Scientist: The target is the ribonuclease P protein component from Nitrospirota: MPNDSLRSLAKRRDFELVFKEGLSAAAKYLVVYARPNELSWNRLGLSVSKKIGNAVIRNRVKRLLREAVREVLEGASHHYDFVIVAKKTAAEAGLENFIREIEKFLPKISHEKSSDSIH

The starting design is a 94-residue minibinder: EPPAMLEEEAEFFLEEFQDSIKRAKKKGDTESAEIFKKMYKALKKKGASGIPNEIVALFEMFWLFSRRDDDPAVKEVTDEDLEDLKKDLNKYLN

Backbone model:
């Protein structure tokens, strides 16, 4: 198989399913939405507001968020579609802050998926 | 339980909708600006819990898709996708 790394969430319908059917959590730096998918890879949609800062700051936040998701999903046995919205406070966050917030959210999704799989 | 939008999420989106009104006006997109104004008013008046979860999801989608020039993940969202979303939103907003 080709790369099993993080890919972009692109289609309107896929975003719609995440927002309508996924779980969400708001934290200090991020709002995270996620939904289990049936693919062989994870997908991520990022939204980084211009209020966070200039292009340099926004690109740094995007880079760190992608890295954080990759680290959290490393070795995971399940695949997800994520949408992550960076709040204004995200300009002040480091990689470890993002990892912590995403890690706190992930067990909720894993528990939900395990419950569905009991069938 | 109502996981669709928490109080902190609602505050974030109220600010984002105001910015979206400004962005739409700057682009000459008066239709989108009016939709954002109505979304702002509905969210401010009713709160997140006063809006059906599926409609909140449409608010979030319209906001995100309207930012496609700035966000690479939604760069491929088409004008047709936005028009369909406006139709769905207008059913709720009038």
């Amino acid at each position: 198989m080709p790369n099993d790394s993080l890919r972009s969430l692109a289609k309107r319908r896929d975003f719609e399913l995440v927002f309508k059917e996924g779980l969400s959590a708001a934290a200090k730096y991020l709002v995270v939405y996620a939904r289990p998918n049936e693919l062989s890879w994870n997908r991520l949609g990022l939204s980084v507001s211009k209020k966070i800062g200039n292009a340099v700051i926004r690109n740094r936040v995007k880079r760190l968020l992608r890295e954080a998701v990759r680290e959290v999903l490393e070795g995971a046995s399940h695949h997800y579609d994520f949408v992550i919205v960076a709040k204004k406070t995200a300009a002040e966050a480091g990689l470890e802050n993002f990892i912590r917030e995403i890690e706190k959210f992930l067990p909720k999704i894993s528990h939900e998926k395990s419950s569905d799989s009991i069938h | 339980e109502p996981p669709a939008m928490l109080e902190e999420e609602a505050e974030f989106f109220l600010e984002e909708f105001q910015d979206s009104i400004k962005r739409a006006k700057k682009k000459g997109d008066t239709e989108s600006a009016e939709i954002f104004k109505k979304m702002y008013k509905a969210l401010k008046k009713k709160g997140a819990s006063g809006i059906p979860n599926e409609i909140v999801a449409l608010f979030e989608m319209f906001w995100l898709f309207s930012r496609r020039d700035d966000d690479p993940a939604v760069k491929e969202v088409t004008d047709e996708d936005l028009e369909d979303l406006k139709k769905d939103l207008n059913k709720y907003l009038n």

How does it sit?

Colleague: Binder helix 3 lies against target Phe15, Phe19 and Tyr33, while helix 1 reaches target Ala26, Val85 and Lys51. The loop after helix 3 meets target Ser47 and Lys50, and helix 4 faces target Arg12. All the structures and effects here are computed predictions, untested by experiment.

Scientist: Take the best design so far as the template for each mutant. Is binding increased, decreased or unchanged by E16R?

Colleague: Greatly decreased, in the prediction. Binder Glu16 only grazes target Lys51, but an arginine there may repel that lysine. The mutant cannot be placed reliably.

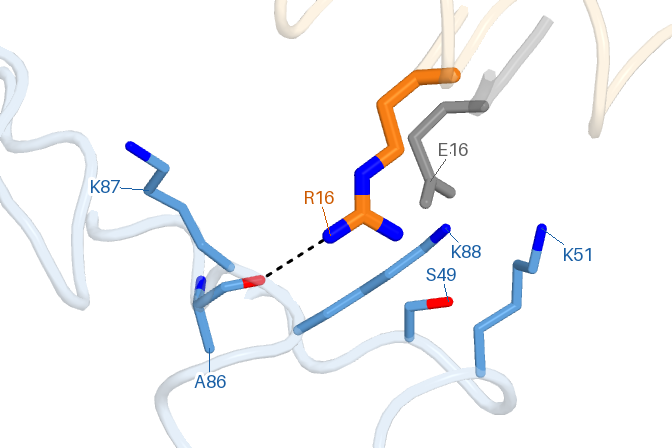
E16R, with the old side chain gray, the new one orange, and target residues including Lys51 and Lys87 blue. Each close-up shows one of several predicted models, with close polar atoms joined by dashes; the text follows the consensus of the predictions, so the two can differ.

Scientist: Should I expect F65M/D71P to leave binding intact, or change it?

Colleague: Expect a change, much for the worse. Binder Phe65 rests against target Arg12 and Phe15, and binder Asp71 hydrogen-bonds to target Ser47. With no dependable structure for the mutant, either mutation could be responsible.

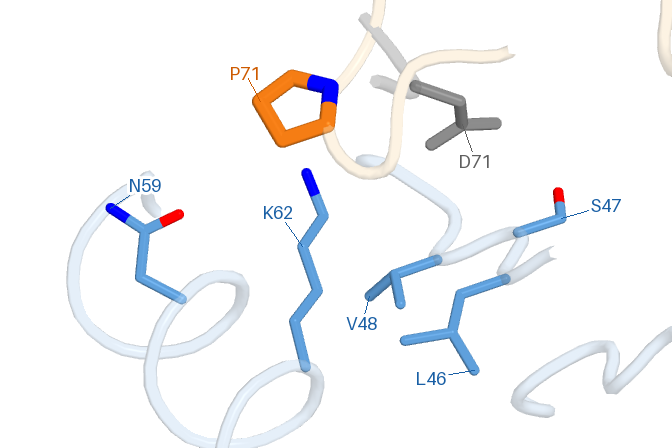
D71P overlaid on the template's pose, near target Ser47 and Lys62.

Scientist: Does D84M weaken binding?

Colleague: No, predicted binding looks unaffected. Both side chains merely brush target Arg12 from helix 4, and the template stays.

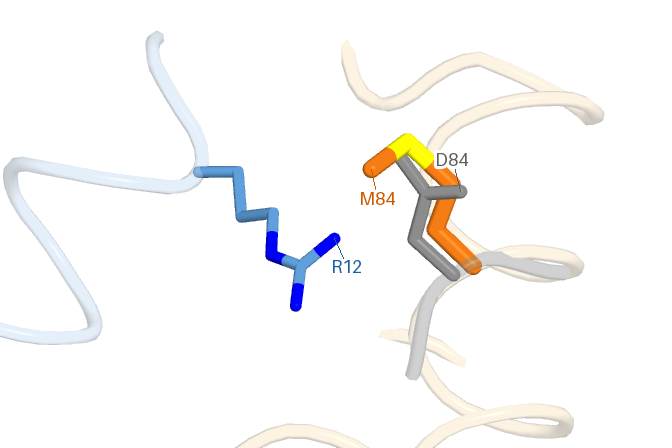
D84M beside target Arg12.

Scientist: Will D70E let the binder engage the target more strongly?

Colleague: No, about as strongly in the model, so it is not kept. The longer loop residue still touches target Lys50 but loses the salt bridge, suggesting that this pairing adds little.

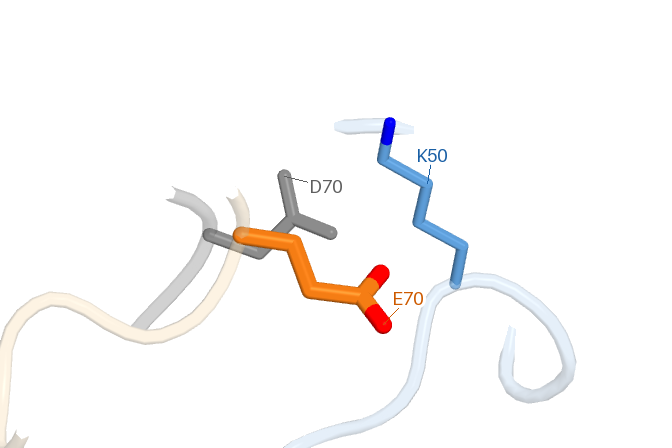
D70E beside target Lys50.

Scientist: How would you classify binding after E15D?

Colleague: Unchanged, by prediction. Neither acid makes lasting contact with the target from this helix 1 position, and the template keeps its glutamate.

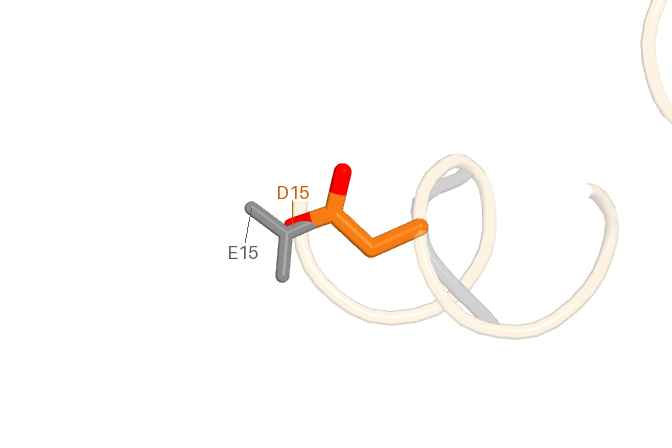
E15D, with the old binder overlaid on the new pose.

Scientist: Should L6S/D71I leave binding intact, or change it?

Colleague: The predicted change is for the better, and this becomes the template. Binder Ile71 trades a hydrogen bond to target Ser47 for packing against Ser47 and Ser49, while binder Asp70 loses its salt bridge. Binder position 6 has no stable contact before or after, so the new loop packing is the likelier cause, though it is not isolated.

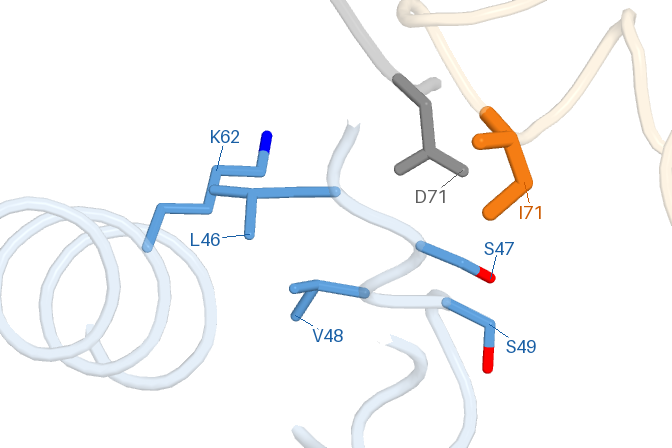
D71I near target Ser47 and Ser49.

Scientist: Does A4M/D81I weaken binding?

Colleague: Yes, severely in the model, which finds no trustworthy placement. In the template, binder Ala4 skims target Ser24, and Asp81 on helix 4 forms a salt bridge with target Arg12. Isoleucine cannot supply that charge, though A4M may also contribute.

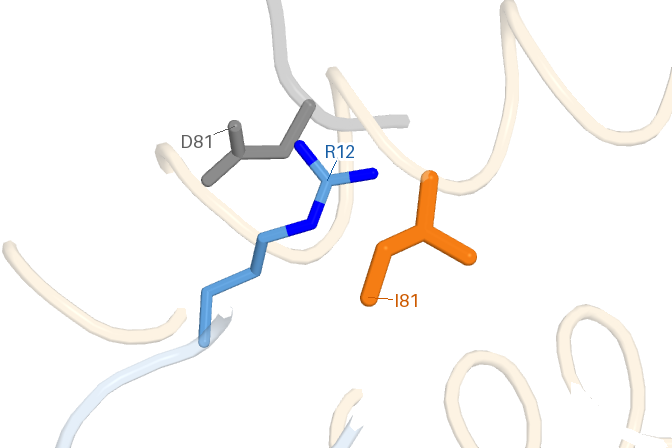
D81I overlaid on the template's pose, beside target Arg12.

Scientist: Will A57I make the binder hold on more strongly?

Colleague: No, it is predicted to hold far less strongly. Both residues sit against target Phe19 and Lys20 from helix 3, so the contacts alone do not explain it. Isoleucine may be too bulky here.

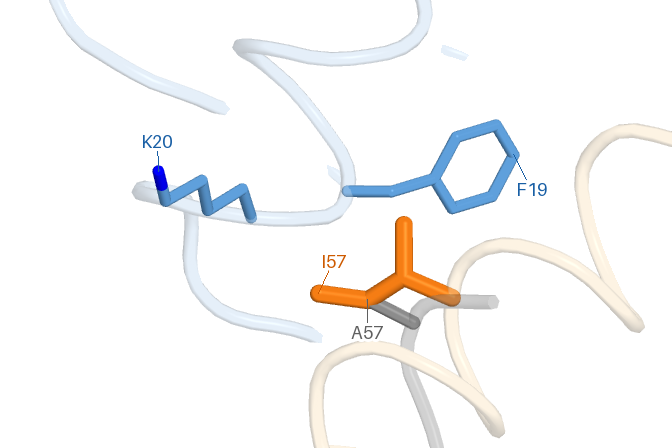
A57I against target Phe19 and Lys20.

Scientist: Is binding increased, decreased or unchanged with E8M/V74M?

Colleague: Sharply decreased, as computed. Met8 on helix 1 packs against target Ala26 and Ala27, where glutamate hardly touched, and binder loop position 74 stays on target Phe15. Despite added packing elsewhere, the template's salt bridge from binder Glu16 to target Lys51 disappears. That loss may matter, but neither mutation can be singled out.

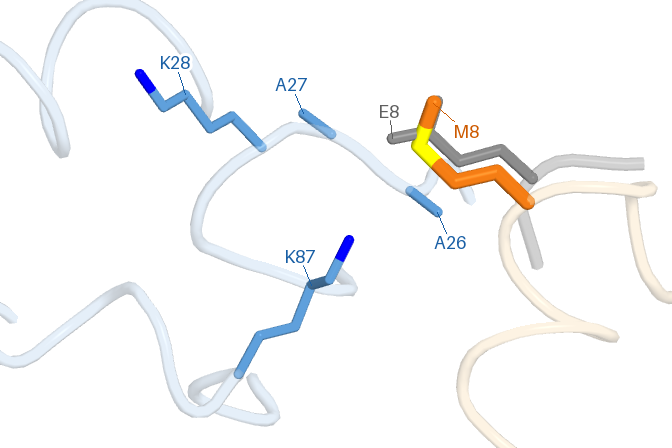
E8M near target Ala26, Ala27 and Lys87.

Scientist: Should I expect binding to stay intact with A57E/F65Y?

Colleague: No, expect it to become far worse, with no reliable bound structure. Helix 3 gains a larger, charged residue facing target Phe19 and a hydroxyl near target Phe15. Either could be costly to bury.

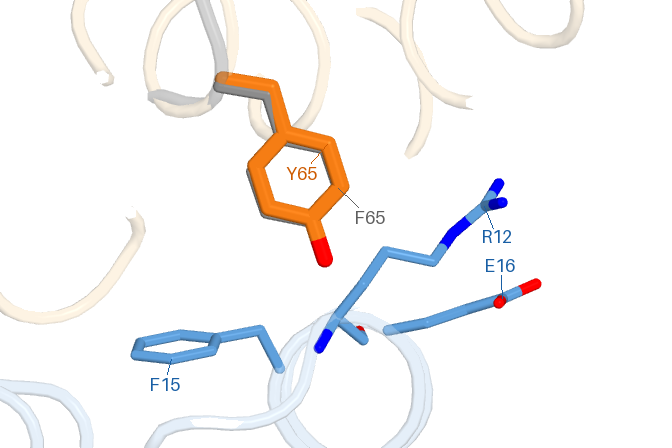
F65Y overlaid on the template's pose, near target Arg12 and Phe15.

Scientist: Does E8V/F12D weaken binding?

Colleague: Yes, predicted binding falls steeply, and the mutant's placement is uncertain. Binder Glu8 makes little contact, but Phe12 on helix 1 nestles against target Val31, Val85 and Lys87. A short acid probably suits that largely nonpolar patch poorly, although E8V may share the blame.

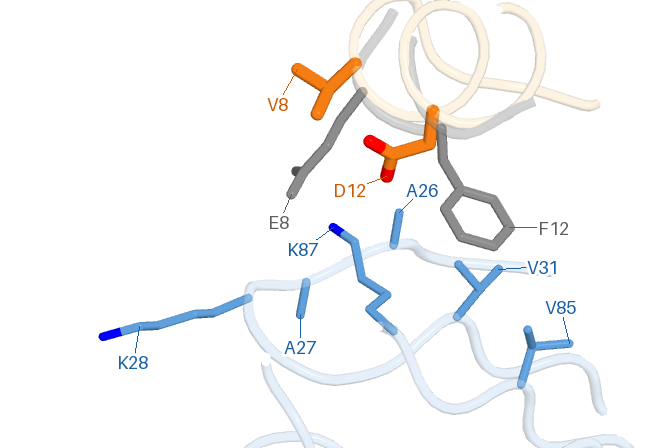
E8V/F12D overlaid on the template's pose, near target Ala26, Val31 and Val85.

Scientist: Will E60L let the binder engage more strongly?

Colleague: Yes, far more strongly in the prediction, making this the template. Leu60 on helix 3 keeps glutamate's packing against target Phe19 and Tyr33 but gives up its hydrogen bond to that tyrosine, which binder Glu9 now supplies. Binder Pro2 also reaches target Glu21. Removing an acid from an aromatic surface plausibly lowers the cost of shedding water.

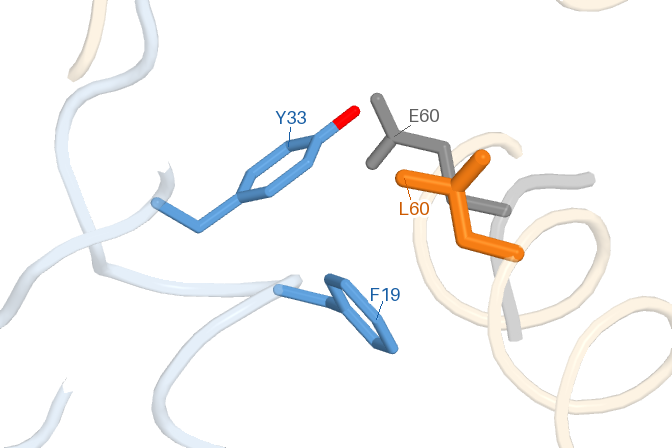
E60L against target Phe19 and Tyr33.

Scientist: How would you classify binding after P2T/M61R?

Colleague: Heavily decreased, by the model. Met61 on helix 3 lies against target Glu16 and Phe19, whereas arginine loses that packing and brings positive charge near target Lys20. Repulsion is plausible, but binder Thr2 also loses proline's contact with target Glu21, and binder Asp70 releases target Lys50.

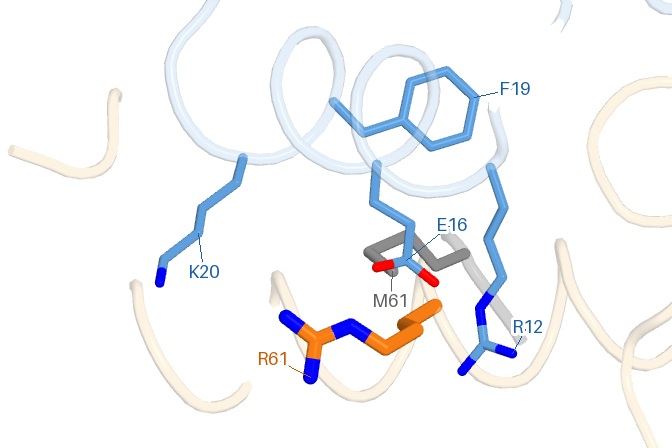
M61R near target Glu16, Phe19 and Lys20.

Scientist: Should E9Y leave binding intact, or change it?

Colleague: It is predicted to change it greatly for the worse. Glu9 on helix 1 hydrogen-bonds to target Ser24 and Tyr33. Tyrosine covers more surface, including target Ala25 and Val31, but makes neither bond, and binder Glu8 loses a salt bridge to target Lys87. Broader packing apparently cannot replace those polar contacts.

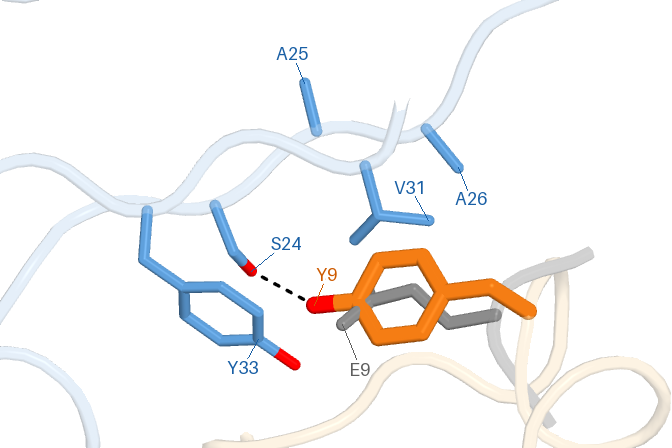
E9Y near target Ser24, Val31 and Tyr33.

Scientist: Does E9M/I71V weaken binding?

Colleague: Yes, the model says it does. Binder Met9 packs much as tyrosine does and lacks the same hydrogen bonds. The shorter binder Val71 only grazes target Leu46 and Ser47, giving up isoleucine's packing. Both losses could contribute.

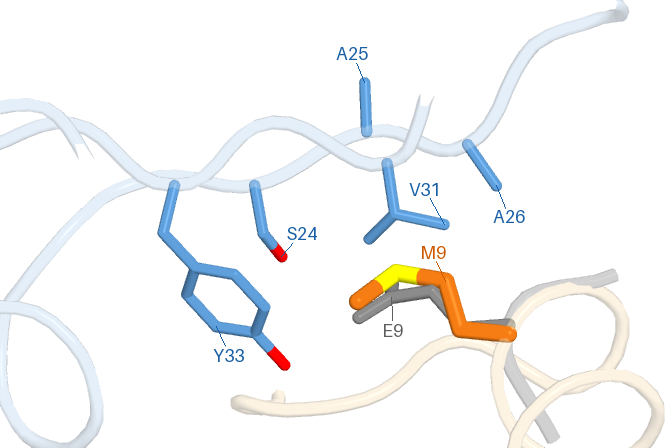
E9M near target Ser24, Val31 and Tyr33.

Scientist: Will L60R/D88K let the binder engage more strongly?

Colleague: Yes, more strongly as modelled, and both mutations enter the template. Binder Arg60 retains the packing against target Phe19 and Tyr33 and adds hydrogen bonds to target Ser24 and the Phe19 backbone. Lys88 on helix 4 replaces an acid that has no persistent contact in the preceding template, and puts a like charge near target Arg12. Arginine's long stem and polar tip therefore seem the likelier benefit, though the two mutations are not separated.

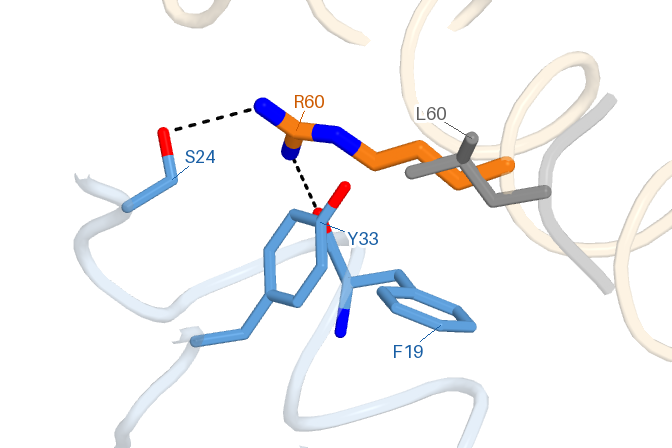
L60R near target Phe19, Ser24 and Tyr33.

Scientist: Is binding increased, decreased or unchanged by A57N/L64W?

Colleague: Decreased, in the prediction. Trp64 on helix 3 keeps leucine's contacts with target Phe15 and Phe19 and spreads to residues including target Leu46 and Val85. However, binder Asn57 loses alanine's contact with target Lys20, and binder Arg60 loses both hydrogen bonds. Extra bulk at either site may shift the helix.

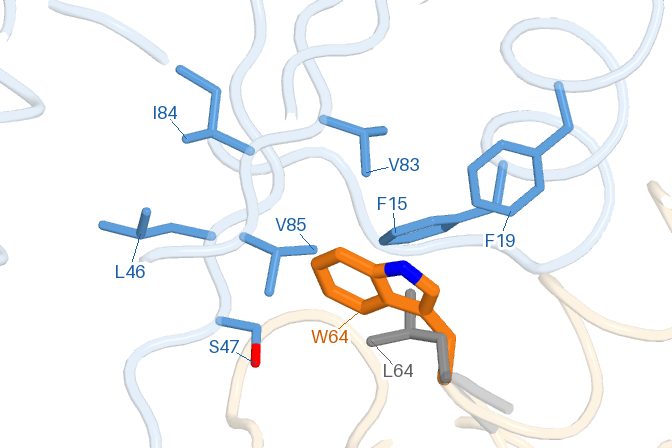
L64W among target Phe15, Phe19, Leu46 and Val85.

Scientist: Should I expect F13Y/A57V to leave binding intact?

Colleague: Yes, expect it to stay about the same, so the template stands. Tyr13 on helix 1 turns a glancing contact with target Tyr33 into a hydrogen bond, while binder Val57 keeps alanine's contacts. Both may be neutral, or the bond may offset a cost of valine.

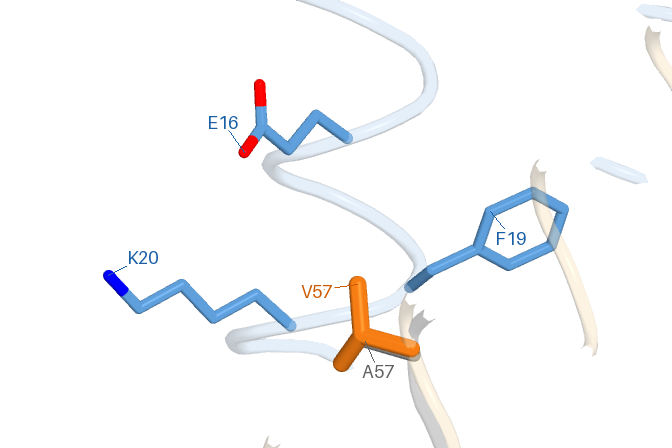
A57V near target Phe19 and Lys20.

Scientist: Which design is best overall?

Colleague: The one carrying L6S/E60R/D71I/D88K relative to the start. Its interface is confidently modelled, and its predicted binding is far better than the starting design's: EPPAMSEEEAEFFLEEFQDSIKRAKKKGDTESAEIFKKMYKALKKKGASGIPNEIVALFRMFWLFSRRDDIPAVKEVTDEDLEDLKKKLNKYLN

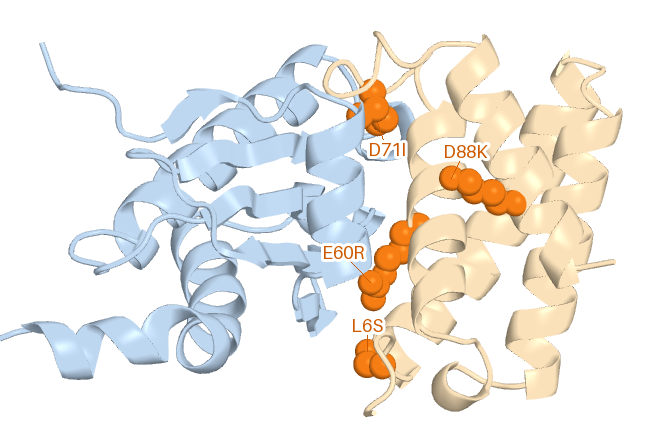
The final complex, with the target pale blue, the binder pale orange, and side chains that differ from the start as orange spheres.

Scientist: What does this target want from a binder?

Colleague: The predictions favor a nonpolar core, with binder Met61, Leu64 and Phe65 over target Phe15 and Phe19, and binder Phe12 on target Val31 and Val85. Binder position 60 does better with leucine or arginine than with glutamate, and isoleucine seems to suit loop position 71.

Around that core, they favor matched polar partners: binder Glu9 for target Ser24 and Tyr33, binder Glu16 and Asp19 for target Lys51, and binder Asp81 for target Arg12. On the binder, they argue against isoleucine at 57, arginine at 16, and trading the hydrogen bonds at 9 for bulk. Less certainly, because the evidence comes from paired mutations, they disfavor charge at 12 or 61 and removal of the acid at 81.